The target, a bacterial VOC domain-containing protein, has the sequence: MIHHVQIACPEGAEDRMRAFYTGVLGWHELPKPPLLAARGGCWFAVPGGGELHVGVESDFRAARKAHPAFVVDIDAVGSALIQAGSPVRWADPAEIPGRGRFHTDDPVGNRLEFLEAER

The starting binder, a nanobody of 122 residues, has the sequence: QVQLQESGGGLVQPGGSLRLSCAASGFTVDNSRMSWVRQAPGEGREWVSSIRPYNGYKYYADSVKGRFTIARDNVKNTLYLLMDSLKSDDTAVYYCAKKKASLTRPISPYYWGQGTQVTVSS

Here is the predicted structure of the unmutated complex.
């Protein structure tokens, strides 16, 4: 069981991250302990379990390949992303028969993957 | 109110063909994930095929790929399963299912029809 995944954002991007993860995806923001809250950033509950931690990184550069993947209802999440103007890059259905998935990017360019539970 | 009514089942010989229909009301079939699921006697439910909302990507179980075709008719608001080259192993009750999409549930529940019996006699 993974407890959380850490990603990063530029200084000052926290409200854009909240608009995306809470506003578009519907993930609840988690309180940070006071000493950690002073560092900036934001934490989110991942539907189904675990947490996403966003840390501030002064020389932020999005990874080109490394990314987290989340099990979600990809039809609902895909629709929400399209309505918000985010890319939805569907994988070829033949790659994993019966299991859809797609990639997107968060507001600061972190690559994300969403896939449905096994059929 | 979501309603799903399957029809088109029956008794057929091996190698035969059937077309199942699922008449839908309370929603539009092209904007929902629609599936066919079957259950043979004494067994659990087995996913057969799905069609994705909007982009229309179709998915098939290996056991039916090349023999079955899922389709939808947005004018009649009906889901179809075209079954060719039927085998005795295809004997089951076939259910139409509509996903109850959820932004925050990883595993979404489904609305189900009552099912239609397909019997392939050997």
């Amino acid at each position: 069981m993974i407890h959380h995944v850490q990603i990063a954002c530029p200084e000052g991007a926290e409200d854009r991250m909240r608009a995306f993860y809470t506003g578009v995806l519907g993930w609840h923001e988690l309180p940070k302990p006071p000493l950690l809250a002073a560092r900036g950033g934001c934490w989110f509950a991942v539907p189904g379990g675990g947490e996403l931690h966003v840390g501030v990184e002064s020389d932020f550069r999005a990874a080109r390949k490394a990314h987290p993947a989340f099990v979600v209802d990809i039809d609902a999440v895909g629709s929400a992303l399209i309505q918000a103007g985010s890319p939805v890059r569907w994988a070829d259905p033949a790659e994993i028969p019966g299991r859809g998935r797609f990639h997107t990017d968060d507001p600061v360019g972190n690559r994300l993957e969403f896939l449905e539970a096994e059929r | 109110q979501v309603q799903l009514q399957e029809s088109g089942g029956g008794l057929v010989q091996p190698g035969g063909s059937l077309r199942l229909s699922c008449a839908a009301s309370g929603f539009t079939v092209d904007n929902s994930r629609m599936s066919w699921v079957r259950q043979a006697p004494g067994e659990g439910r087995e996913w057969v095929s799905s069609i994705r909302p909007y982009n229309g990507y179709k998915y098939y179980a290996d056991s039916v790929k090349g023999r079955f075709t899922i389709a939808r008719d947005n004018v009649k608001n009906t889901l179809y399963l075209l079954m060719d080259s039927l085998k005795s192993d295809d004997t089951a009750v076939y259910y139409c299912a509509k996903k109850k999409a959820s932004l925050t549930r990883p595993i979404s529940p489904y609305y189900w029809g009552q099912g239609t019996q397909v019997t392939v006699s050997s």

The site centres on the target's acidic Asp73 and Asp75, where a loop enters a helix, with Glu116 nearby. The binder's CDR3 covers the aspartates and a largely nonpolar patch around target Leu25, Gly26, Pro47 and Val71, while CDR2 reaches the loop bearing target Trp90 and Pro93. Residues are numbered sequentially along each chain, not by an antibody scheme.

All structures and effects on binding are computed, not measured, each outcome reflecting how a predictive model rates the interface. Every mutant is built from and compared with the reference, the best design up to that point.

## Mutant 1

Carrying Lys99→Arg and Pro106→Leu in CDR3, the binder is predicted to bind worse than the reference. The arginine keeps a salt bridge to target Asp73 but no longer packs against it, and exchanges Asp75 for Glu116. The leucine retains target Gly48 and Val71 but loses Pro47, and binder Leu103 shifts from target Leu25 to Ala76. Either substitution could be responsible, and neither is kept.

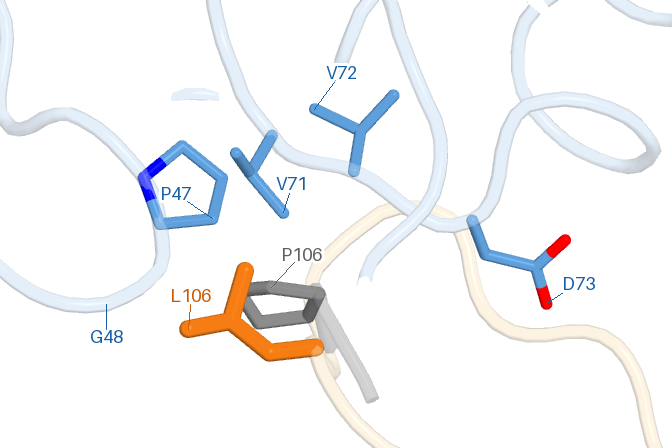
Pro106→Leu, with the old side chain in gray, the new in orange, and target Pro47, Gly48, Val71, Val72 and Asp73 in blue. The close-ups each come from a single predicted structure, whose polar contacts are dashed; the description keeps to bonds found in a majority of the models.

## Mutant 2

If Tyr54→Met is introduced into CDR2, binding is expected to stay about the same. Neither side chain makes a lasting contact with the target, which probably explains the indifference. The reference keeps its tyrosine.

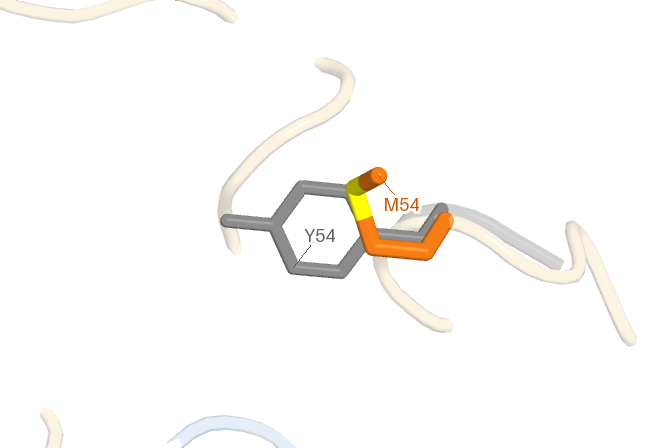
Tyr54→Met, with no target residue near enough to be drawn.

## Mutant 3

The effect of Ala101→Asn in CDR3 is to leave predicted affinity essentially unchanged. Alanine only grazes target Asp73 and Ala76, whereas the larger asparagine rests against Ala76. Binder Arg33 meanwhile loses its salt bridge to target Asp75, so gain and loss may cancel. The reference stands.

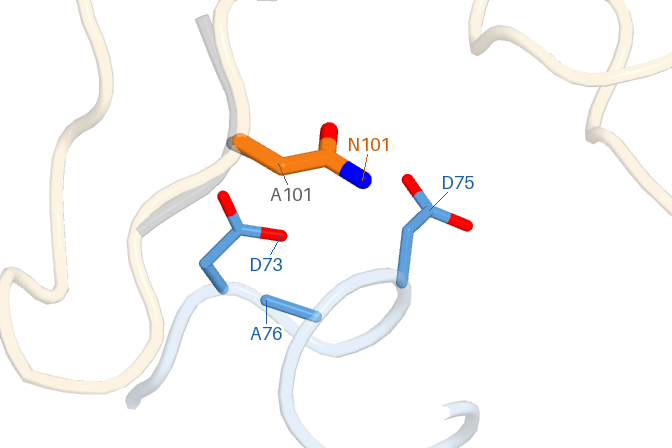
Ala101→Asn beside target Asp73, Asp75 and Ala76.

## Mutant 4

With Tyr57→Lys in CDR2 and Ser102→Thr in CDR3, the binder is predicted to bind far worse. In the reference, the tyrosine lies against target Trp90 and Pro93, and the serine has a backbone hydrogen bond with target Asp73. The mutant cannot be placed reliably and is discarded. Lysine may replace a flat ring poorly, or branched threonine may crowd the loop.

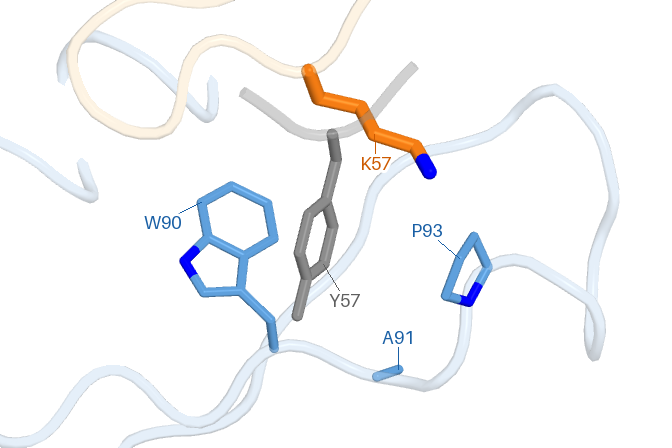
Tyr57→Lys beside target Trp90, Ala91 and Pro93.

## Mutant 5

If Arg52→Tyr in CDR2 is combined with Lys99→Arg, modelled binding weakens greatly. Binder Arg52 normally packs against target Ile74 and Trp90 and pairs with Asp75 and Glu116, while binder Lys99 bridges both aspartates. No dependable pose emerges for the mutant, which is dropped. Removing a positive charge from this acidic site is a plausible cause, although the change at position 99 may contribute.

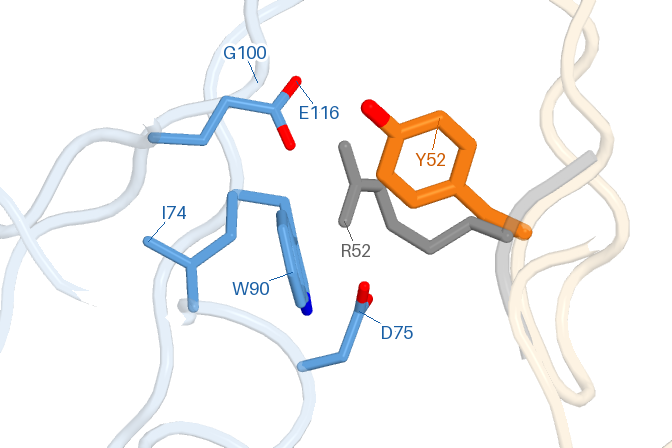
Arg52→Tyr, laid onto the earlier design's pose, near target Ile74, Asp75, Trp90 and Glu116.

## Mutant 6

Together, Ala101→Tyr and Thr104→Asn in CDR3 sharply lower predicted affinity. The alanine sits at the edge of target Asp73 and Ala76, and the threonine against target Gly26. The new contacts are unknown because the modelled complex is uncertain. A bulky ring may not fit beside the helix, or an amide may suit the Gly26 patch poorly. Neither is retained.

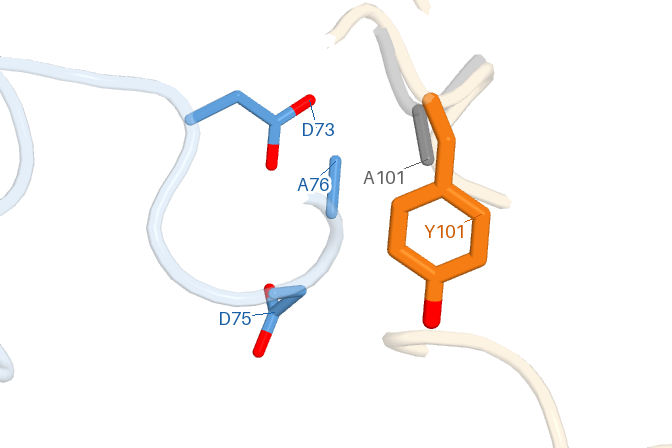
Ala101→Tyr beside target Asp73, Asp75 and Ala76.

## Mutant 7

Carrying Ala101→Asn and Ser108→Pro in CDR3, the binder is predicted to bind better, and this mutant becomes the reference. Proline replaces the serine's hydrogen bond to target Asp73 with a packing contact. As before, the asparagine meets target Ala76 and binder Arg33 releases target Asp75. Since Ala101→Asn alone is neutral, the gain appears to need the proline, whose ring may stiffen the loop, though the two could cooperate.

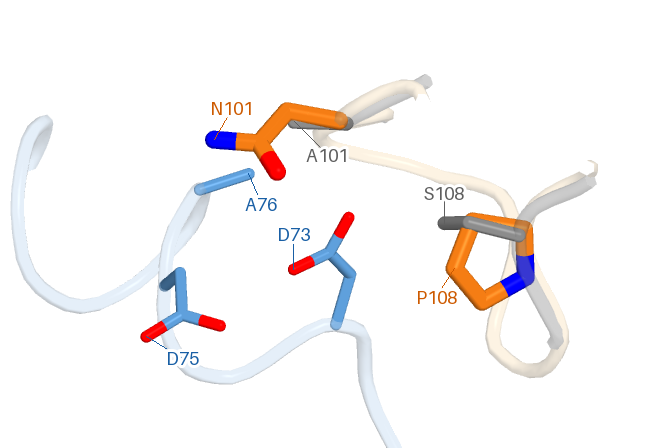
Ala101→Asn and Ser108→Pro around target Asp73, Asp75 and Ala76.

## Mutant 8

If Tyr59→Thr is introduced into CDR2, binding is expected to improve. The tyrosine covers target Pro93, Gly98, Arg99 and Gly100, whereas threonine scarcely reaches Gly98. Binder Trp47, Arg52 and Pro53 also lose their respective contacts with target Gly98, Trp90 and Asp75. These losses do not explain the improvement. The threonine is carried forward.

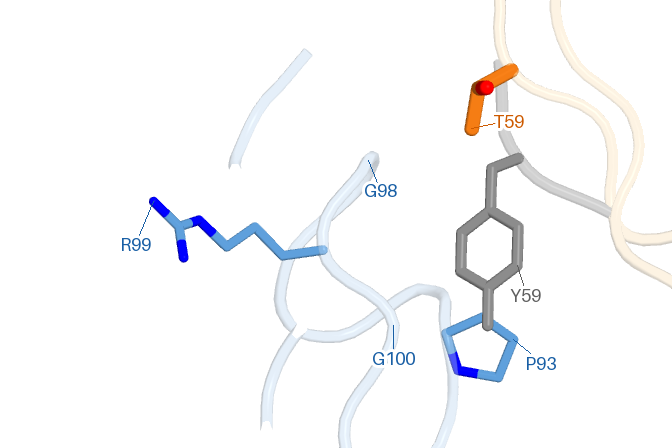
Tyr59→Thr beside target Pro93, Gly98, Arg99 and Gly100.

## Mutant 9

The joint effect of Thr59→Tyr and Pro108→Gly is to lower predicted affinity. Tyrosine restores the contacts just described, but glycine gives up the proline's contact with target Asp73, and binder Leu103 and Thr104 lose target Leu25 and Gly26. A more flexible CDR3 could be at fault, yet the reversion at position 59 already undoes a gain. The reference is unchanged.

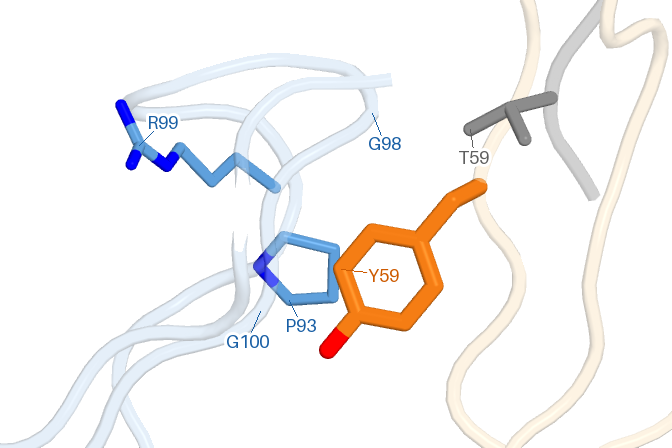
Thr59→Tyr beside target Pro93, Gly98, Arg99 and Gly100.

## Mutant 10

Bearing Lys99→Gly and Ser102→Arg, the binder is predicted to bind far worse, with no trustworthy placement on the target. Glycine cannot reproduce the lysine's salt bridges to target Asp73 and Asp75, and arginine adds bulk at the serine's backbone hydrogen bond to Asp73. Net charge is preserved, which suggests that positive charge alone is insufficient. Both substitutions are rejected.

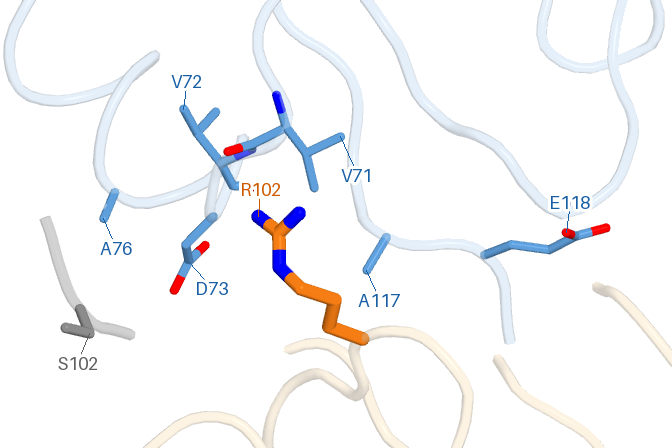
Ser102→Arg, laid onto the earlier design's pose, near target Val71, Val72, Asp73 and Ala76.

## Mutant 11

If Lys99→Asn and Asn101→His are introduced, computed binding weakens severely, and the pose becomes too uncertain to read. Binder Asn101 only brushes target Asp73, Asp75 and Ala76 in the reference, whereas Lys99 pairs with both aspartates. Loss of that charge is the likelier cause, but the histidine is not tested separately. Neither is kept.

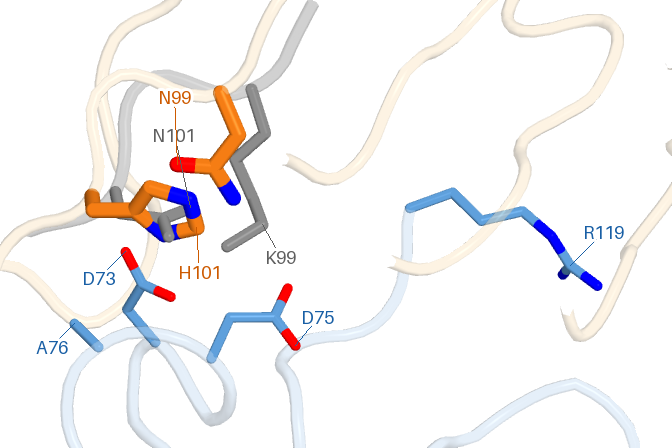
Lys99→Asn and Asn101→His near target Asp73, Asp75, Ala76 and Arg119.

## Mutant 12

On its own, Tyr57→Leu lowers predicted affinity. Leucine packs against target Pro93 as tyrosine does, and binder Lys99 even gains packing with target Asp75, so the contacts alone do not account for the decline. Aromatic rings often stack favorably on proline, which an aliphatic side chain may fail to match. Tyrosine stays.

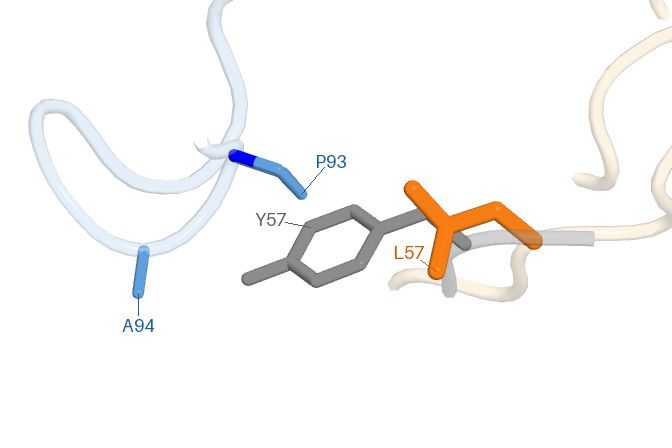
Tyr57→Leu beside target Pro93 and Ala94.

## Mutant 13

Carrying Arg33→Ser in CDR1 and Thr104→Met in CDR3, the binder is predicted to bind better, and both substitutions enter the reference. Methionine keeps the threonine's contacts with target Gly26 and Pro47 and extends to Trp27. Serine only skims target Asp75, and the salt bridges from binder positions 33 and 52 to target Glu116 disappear. Added nonpolar packing may outweigh these ion pairs, but neither substitution can be credited alone.

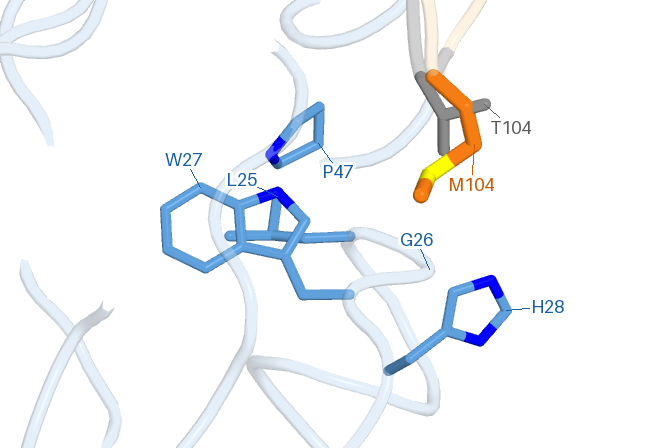
Thr104→Met among target Leu25, Gly26, Trp27, His28 and Pro47.

## Mutant 14

If Ser50→Asn and Tyr57→Gln are introduced into CDR2, binding is expected to weaken greatly. Position 50 loses its marginal contact with target Arg119, while glutamine still lies against target Pro93. Binder Arg52 regains target Glu116, and binder Pro53 and Lys99 gain packing with target Asp75, so the contacts offer little explanation. Loss of the aromatic ring may again matter. The pair is discarded.

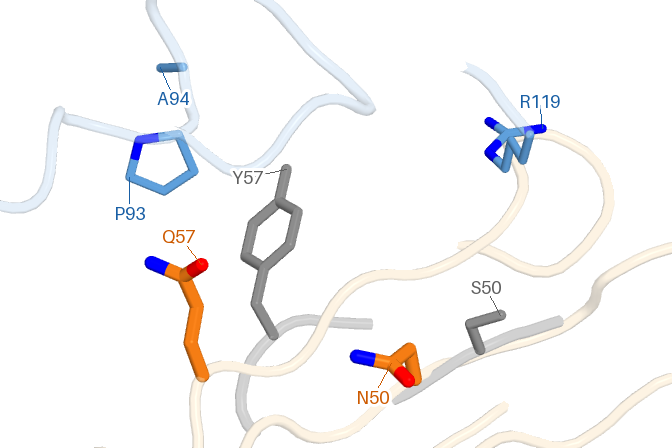
Ser50→Asn and Tyr57→Gln near target Pro93, Ala94 and Arg119.

## Mutant 15

The reversion Thr59→Tyr leaves predicted affinity about where it is. In the current reference, threonine forms a hydrogen bond with target Arg119. Tyrosine trades this for packing against target Pro93 and Gly98 to Gly100, while binder Trp47 recovers target Gly98 and binder Arg52 recovers target Trp90 and Glu116. Threonine is retained, though its earlier advantage seems to depend on the surrounding sequence.

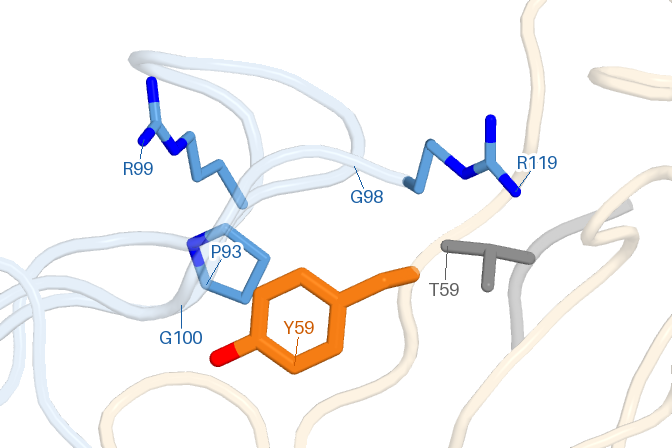
Thr59→Tyr beside target Pro93, Gly98, Arg99, Gly100 and Arg119.

## Mutant 16

With Asn101→Ala and Met104→Thr, the binder is predicted to bind far worse. Threonine keeps target Gly26 and Pro47 but loses Trp27, and alanine gives up a faint contact with target Asp75. Binder Arg52 regains target Trp90 and Glu116, and binder Pro53 regains target Asp75, without compensating. The result fits a role for methionine's longer reach but does not isolate it. The reference stands.

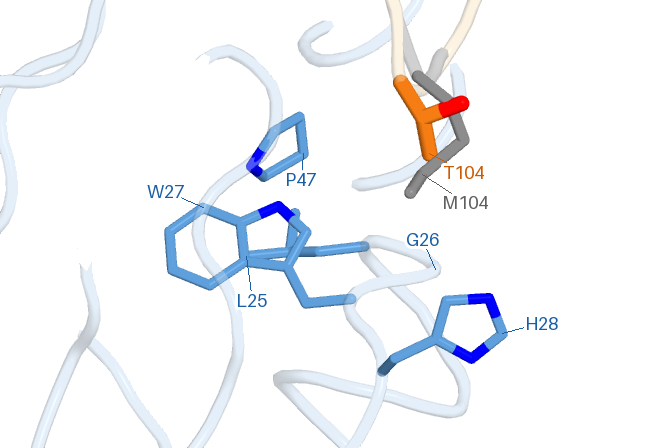
Met104→Thr among target Leu25, Gly26, Trp27, His28 and Pro47.

## Mutant 17

If Ser102→Arg is introduced alone, modelled binding weakens sharply. The backbone hydrogen bond to target Asp73 persists, and binder Arg52 regains its salt bridge to target Glu116, so no lost contact explains the result. The position may have little room for a long charged side chain, despite the acidic surroundings. Serine is kept.

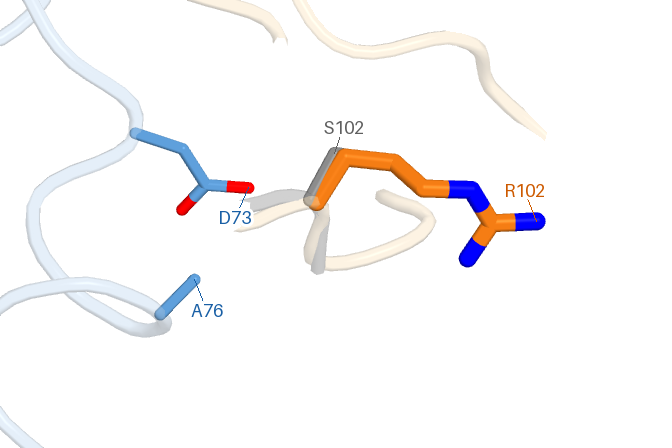
Ser102→Arg beside target Asp73 and Ala76.

## Mutant 18

In combination, Arg52→Ala and Tyr57→Asn greatly lower predicted affinity, leaving no reliable pose. Alanine lacks the length to reach target Ile74 and the charge to pair with Asp75, while asparagine removes the ring that lies on target Pro93. Either loss could undermine CDR2, and neither substitution is adopted.

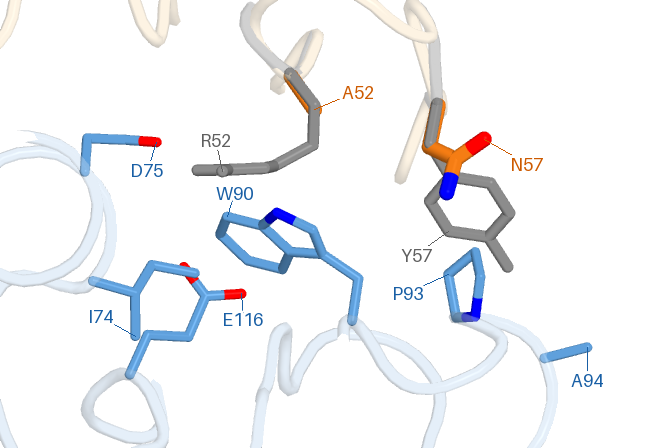
Arg52→Ala and Tyr57→Asn, laid onto the earlier design's pose, near target Ile74, Asp75, Trp90, Pro93 and Glu116.

## The resulting design

The best design overall is mutant 13, with the sequence: QVQLQESGGGLVQPGGSLRLSCAASGFTVDNSSMSWVRQAPGEGREWVSSIRPYNGYKTYADSVKGRFTIARDNVKNTLYLLMDSLKSDDTAVYYCAKKKNSLMRPIPPYYWGQGTQVTVSS

It carries Arg33→Ser, Tyr59→Thr, Ala101→Asn, Thr104→Met and Ser108→Pro. Its interface is modelled with confidence, and it is predicted to bind far better than the starting nanobody.

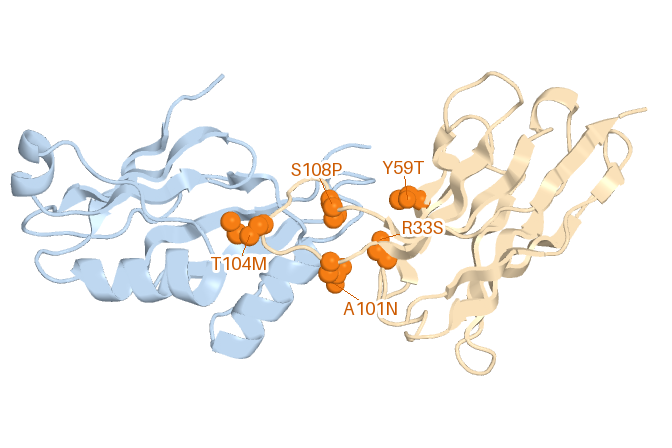
The whole final complex, with the target in pale blue, the binder in pale orange, and side chains that differ from the start as orange spheres.

The predictions favor a binder that meets the target's aspartates with well-placed positive charges: Lys99 against target Asp73 and Asp75, and Arg52 against target Asp75 and Ile74. Every mutant altering either is predicted to bind worse, although each also carries another substitution. Salt bridges to target Glu116 appear dispensable.

Around this centre, they favor an aromatic residue at binder position 57 over target Pro93, a small serine at binder position 102, and nonpolar side chains along CDR3. There, Leu103 meets target Leu25 and Val77, Met104 reaches target Trp27, Pro106 covers target Pro47, Gly48 and Val71, and Pro108 rests on target Asp73. Support for binder Asn101, Met104 and Pro108 comes from paired substitutions. Binder position 54 tolerates methionine, and position 59 accepts threonine or tyrosine in the final sequence.

The predictions argue against removing the central charges, replacing the ring at position 57 or putting arginine at position 102. They also caution against judging a design by its contacts alone, since several mutants gain contacts while losing predicted affinity.